Single changes to a nanobody modelled against an arsenate reductase family protein

The target was an arsenate reductase family protein from a Myxococcales bacterium, and the sequence used may represent one domain of it. The site comprised the helical residues G11, S12, K15, M60, R63 and K64 and the loop residues I7, N9, C10, N56, R58, G59, R90 and Y103. All structures and outcomes were computed, so any verdict on binding describes the quality of a modelled interface and was never tested experimentally.

Target sequence: MITLYGIPNCGSVKKAKDWLKDKGIDFQEVNWKKRPITRSEMSRFVEVKGLDVILNRRGMTWRKLGLKDQNLSPGELLDQLLEHQGLMKRPVIDKGGALIVGYDADAYEDFF

Starting nanobody sequence: EVQLVESGGGLVQAGGSLRLSCVASGITLEFDELAWYRQPPGNERDWVATIYGDDTFEADSVKGRFTVSRDNAKNTLYLQMNSLEPEDTATYYCWDNDFDIWGQGTLVTVSS

Modelled complex:
Amino acid sequence: MITLYGIPNCGSVKKAKDWLKDKGIDFQEVNWKKRPITRSEMSRFVEVKGLDVILNRRGMTWRKLGLKDQNLSPGELLDQLLEHQGLMKRPVIDKGGALIVGYDADAYEDFF
Amino acid sequence: EVQLVESGGGLVQAGGSLRLSCVASGITLEFDELAWYRQPPGNERDWVATIYGDDTFEADSVKGRFTVSRDNAKNTLYLQMNSLEPEDTATYYCWDNDFDIWGQGTLVTVSS
Repeated sequence: MITLYGIPNCGSVKKAKDWLKDKGIDFQEVNWKKRPITRSEMSRFVEVKGLDVILNRRGMTWRKLGLKDQNLSPGELLDQLLEHQGLMKRPVIDKGGALIVGYDADAYEDFF
Repeated sequence: EVQLVESGGGLVQAGGSLRLSCVASGITLEFDELAWYRQPPGNERDWVATIYGDDTFEADSVKGRFTVSRDNAKNTLYLQMNSLEPEDTATYYCWDNDFDIWGQGTLVTVSS
């Protein structure tokens, strides 16, 4: 089972979906604006890849929330991710428990 | 291949102006969150300005002097820099949030 997590109006998500379709790879799509990523799912993403890979510290959601200066613990950052899922890098693709984050066609060739 | 390429850097006198360009290939910038960062010599890479949809955001240090814009027909991000000061000397990078990719940078030197 392959599951792609993202939002539909994102260039990297569209590229990832198109790449999978062009390769004939079936997948389920989770749009986190319609079905928020659960605590179990987000905790697992962070466990497998780490906060530094999952958390987007450069985007406008991070800046608008003023999180840089708050010295949040890992648990507090997970809570922020759950409350503001735009903090998550996209897409996240789960292939049988293995994760790949973002769009990179060369990396996809090795991963799929 | 997904690439961002900056251009327009150079040597300019204080009070002068430059326009930086960032041309994308392999992706379409139209819907992406896009930003300019700069790295002064011997320092970390600092956020300069962001464009997302019709909204723009600028760091306090450049507000009123720098304007970020996008030309979707040319698939190009711009940074108009006016009233340049020696402290604006840096390598300027464009960044696409949706793909988490950077350009190679273009050097801006502002002499007093």

Residues were numbered sequentially along each chain, without an antibody numbering scheme. In the starting model, the 112-residue nanobody touched the target with all three binding loops (CDR1, CDR2 and CDR3) and with the framework residues Y37, W47 and W102. Each trial made one change to the parent, meaning the best design up to that point, and was compared with it.

Trial 1 made the change F57L in CDR2, where the phenylalanine had rested against target M60 and K64. The variant came out ahead in the prediction and became the parent. Leucine kept both contacts and also reached target R63. Nearby, binder Y52 gained contact with M60 and binder D55 formed a salt bridge with K64, while the framework residues Y37 and W102 lost their contacts with target R58. A smaller side chain that was still nonpolar may have let CDR2 settle more closely around the methionine.

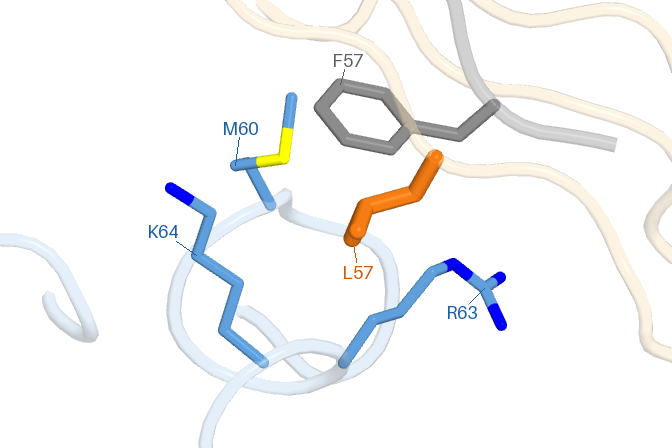
The F57L change with target M60, R63 and K64, showing the old side chain in gray, the new one in orange and the target residues in blue. These views use one predicted model apiece and draw its polar contacts as dashes; the description keeps to bonds found in a majority of the models.

Trial 2 introduced G26P in CDR1. The glycine backbone had made a hydrogen bond to target K15. This change was predicted to be severely damaging and was discarded. Proline held no lasting contact with the target. Its ring restricts the backbone far more than glycine does, so it probably altered the start of the loop as well as costing the bond.

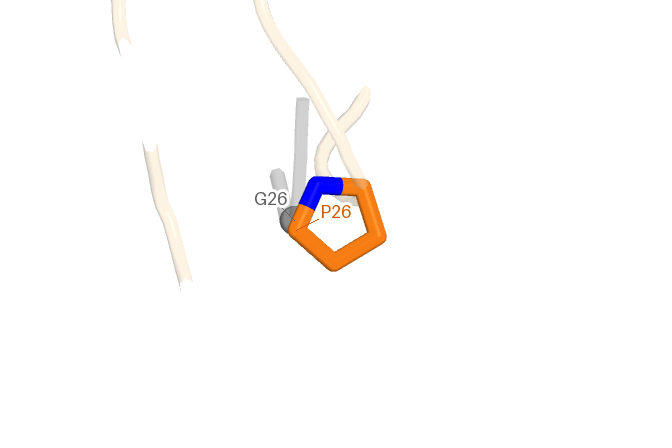
The G26P change, with no target residue near enough to be drawn.

In trial 3, D98Y replaced a CDR3 aspartate that lay against target C10 and formed a salt bridge with target R90. The variant fell behind the parent in the prediction. Tyrosine touched both C10 and R90, hydrogen-bonded to R90 and made a backbone hydrogen bond to target S12. These additions apparently did not compensate for the lost charge pair with the arginine.

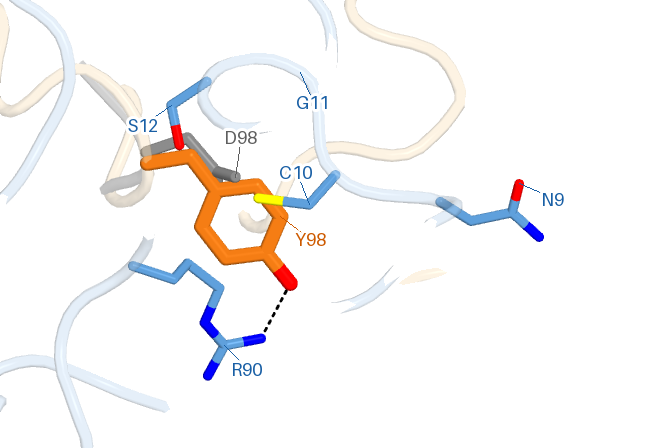
The D98Y change with target N9, C10, G11, S12 and R90.

Trial 4 tested E33Q in CDR1, where the glutamate had contacted target G59 and M60 and hydrogen-bonded to the M60 backbone. The change was predicted to be advantageous and was carried forward. Glutamine preserved the hydrogen bond but lost the other contacts, and binder D100 lost its salt bridge with target R58. The contacts alone did not explain the gain. One possibility is that a neutral amide was easier to bury beside the methionine than a carboxylate that had no salt bridge.

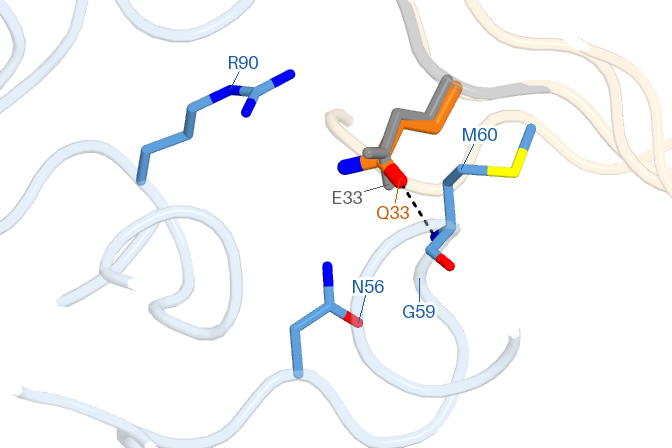
The E33Q change with target N56, G59, M60 and R90.

The parent now carried F57L+E33Q. Trial 5 applied N97D to a CDR3 asparagine that hydrogen-bonded to target N56. The change was predicted to be tolerated, leaving the variant roughly level with the parent, which was retained. Aspartate made the same hydrogen bond, and binder D100 recovered its salt bridge with target R58. Either small polar side chain seemed able to serve N56, and the restored salt bridge brought no evident benefit.

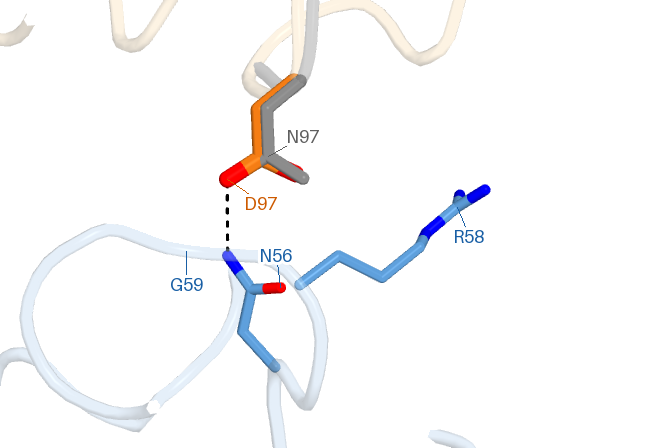
The N97D change with target N56, R58 and G59.

Trial 6 replaced the same asparagine, the partner of target N56, through N97L. In the prediction this variant came out behind. Leucine leaned on target R58 and made no hydrogen bond to N56. Since leucine resembles asparagine and aspartate in size, the missing polar group was the likely cause.

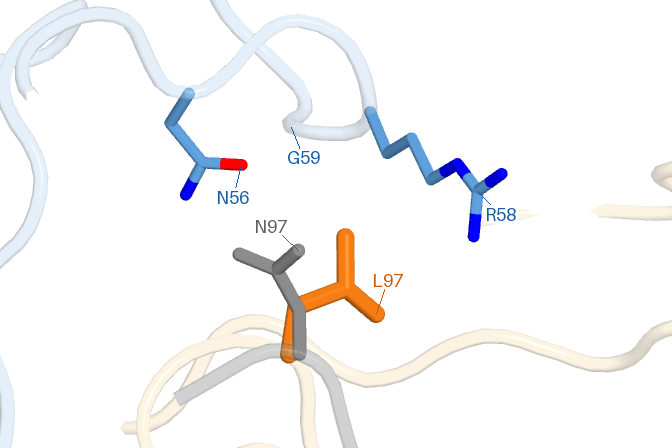
The N97L change with target N56, R58 and G59.

Trial 7 examined F31L in CDR1, where the parent's aromatic ring lay against target N9. The change was predicted to be damaging. Leucine touched target N9 and C10, and its backbone hydrogen-bonded to that of target G11. However, binder D32 lost its own bond to G11, and binder D98 exchanged its C10 contact and R90 salt bridge for hydrogen bonds to the G11 and S12 backbone. The ring may have helped to position neighbouring residues, with the rearranged contacts a poor substitute.

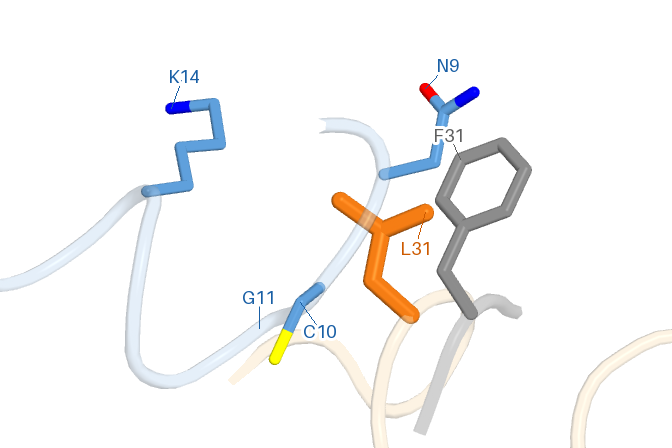
The F31L change with target N9, C10, G11 and K14.

In trial 8, D32N altered the adjacent CDR1 aspartate, which hydrogen-bonded to the backbone of target G11. The prediction placed the variant behind the parent. Asparagine retained the bond, so the contacts offered no explanation. The negative charge may have mattered, because G11 lies near the start of a helix, where exposed backbone NH groups often favor a carboxylate.

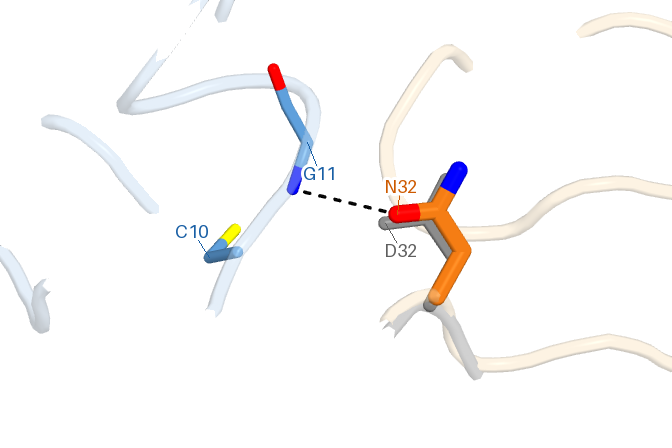
The D32N change with target C10 and G11.

Trial 9 returned to the ring that rested on target N9, with F31D. This variant also came out behind in the prediction. Aspartate formed a salt bridge with target K14 but gave up the N9 contact, and binder D98 again lost its hold on target C10 and R90. A new charge pair was apparently worth less than the arrangement that accompanied phenylalanine.

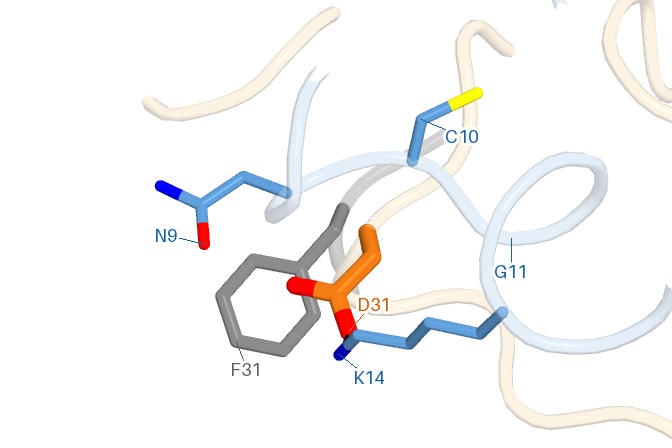
The F31D change with target N9, C10, G11 and K14.

Trial 10 made F31S, once more replacing the phenylalanine beside target N9. The variant finished far behind in the prediction. Serine found no stable partner, and the binder lost the bonds from D32 to target G11, from Y52 to target R90 and from D55 to target K64. New contacts from binder Q33, Y52 and D98, to target M60, K64 and G11 respectively, did not offset this. All three replacements at position 31 disturbed contacts elsewhere, suggesting that the large ring supported the wider interface.

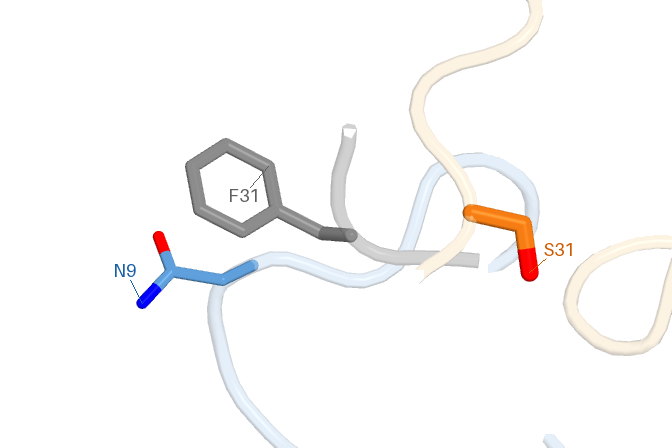
The F31S change with target N9.

Trial 11 introduced L57E in CDR2, where the leucine sat against target M60, R63 and K64. The change was predicted to be highly damaging. The variant could not be placed on the target with confidence, so no new contacts could be assigned. Although the arginine and lysine might seem to invite an acid, this position probably needed nonpolar contact with the methionine and the hydrocarbon portions of the basic side chains, which both phenylalanine and leucine could supply.

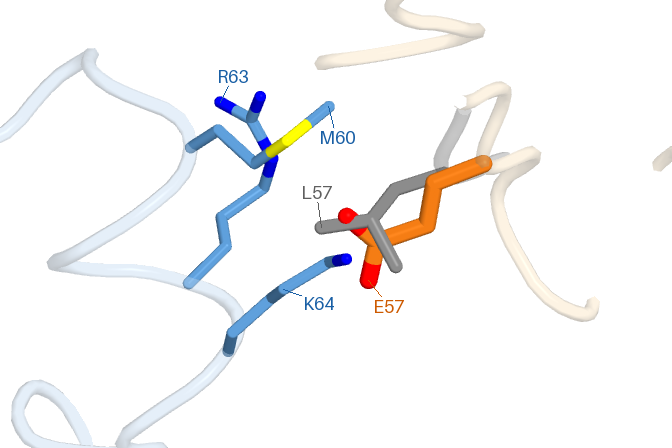
The L57E change with target M60, R63 and K64.

In trial 12, I51E changed a CDR2 isoleucine that only grazed target M60. The variant trailed the parent in the prediction. Glutamate was equally marginal to the interface, so the contacts did not account for the result. This position usually faces into the nanobody fold, where a charge could have unsettled CDR2.

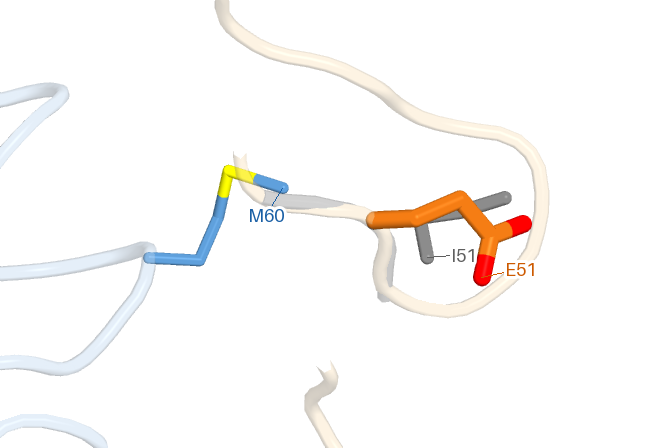
The I51E change with target M60.

Trial 13 tested F99S in CDR3, where the phenylalanine covered target G11, S12, K15 and Y103. The prediction indicated a damaging change. Serine made no persistent contact, binder D32 lost its bond to target G11, and binder D98 lost its contacts with target C10 and R90. The ring likely both filled this surface and steadied the polar interactions beside it.

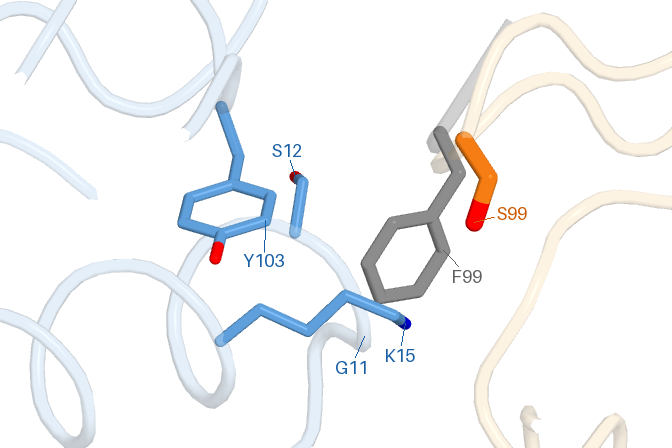
The F99S change with target G11, S12, K15 and Y103.

Trial 14 applied Y52G to a CDR2 tyrosine that pressed against target M60 and hydrogen-bonded to target R90. This variant came out far behind in the prediction. Glycine scarcely reached M60, and a new contact between binder Q33 and that methionine did not make up the difference. Removing the side chain eliminated a link between two parts of the site and may also have loosened the loop.

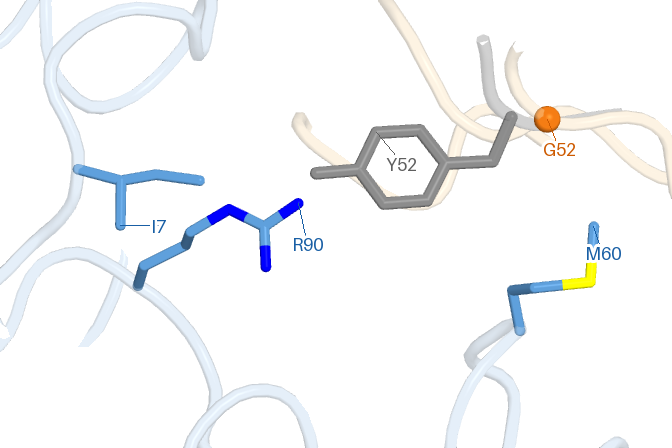
The Y52G change with target I7, M60 and R90.

Trial 15 made D32H, replacing the aspartate bonded to the target G11 backbone. The change was predicted to be strongly damaging. Histidine touched G11 without a hydrogen bond. Binder F31 and D98 gained bonds to the target backbone, but D98 lost its contacts with target C10 and R90, and binder Y52 lost contact with target M60. A bulkier side chain without negative charge appeared to fit poorly and to displace its neighbours.

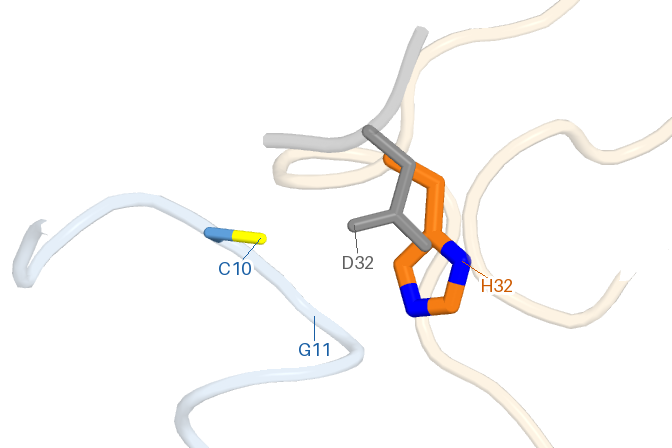
The D32H change with target C10 and G11.

In trial 16, D32E replaced the same aspartate, again with its bond to the target G11 backbone at stake. The variant came out ahead in the prediction and became the parent. Glutamate kept that bond, and binder D98 now lay against target R90 in addition to forming the salt bridge. Unlike asparagine and histidine, glutamate preserved the negative charge, and its extra length may have allowed a better fit.

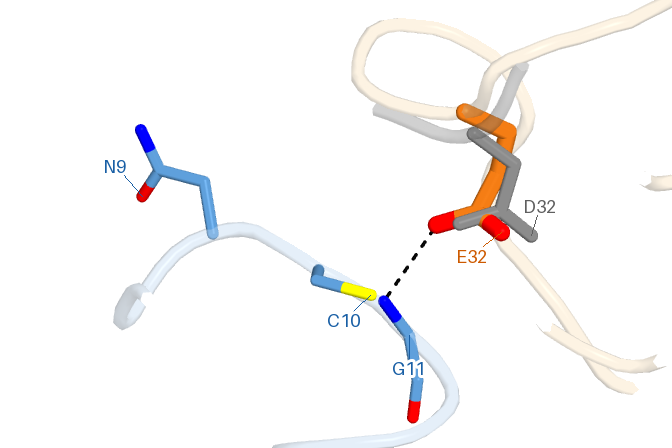
The D32E change with target N9, C10 and G11.

The best design overall carried D32E+E33Q+F57L. It came out far ahead of the starting nanobody in the prediction, and its interface was modelled with confidence.

Final nanobody sequence: EVQLVESGGGLVQAGGSLRLSCVASGITLEFEQLAWYRQPPGNERDWVATIYGDDTLEADSVKGRFTVSRDNAKNTLYLQMNSLEPEDTATYYCWDNDFDIWGQGTLVTVSS

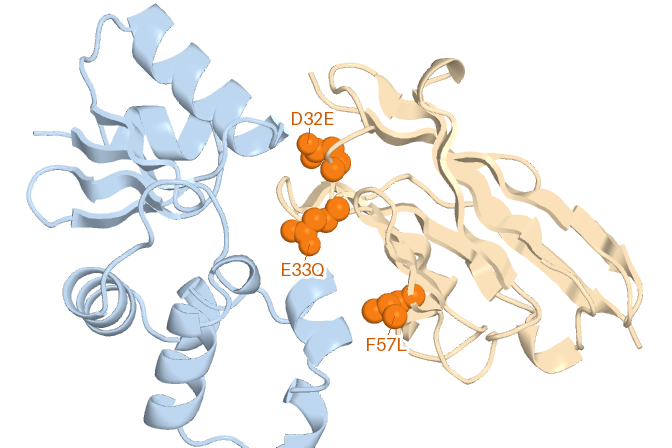
The whole final complex, with the target in pale blue, the binder in pale orange and the side chains that differ from the start as orange spheres.

Around target M60, the predictions favored nonpolar contact and uncharged hydrogen bonding from the binder: leucine at 57, tyrosine at 52, which also reached target R90, and glutamine at 33. Around target N9 to K15, they favored phenylalanines at binder positions 31 and 99 and an acid at 32 facing the G11 backbone, preferably glutamate. They also favored aspartate at 98 opposite target R90, and asparagine or aspartate at 97 for target N56. Binder Y37, W47, T50, D55 and W95 completed the modelled interface but were not varied. The changes to avoid, according to the predictions, were proline at 26, glutamate at 51 or 57, leucine at 97, loss of the charge at 32 or 98, and removal of the rings at 31, 52 or 99. Although the site was rich in basic residues, added negative charge brought no predicted gain at any position tried.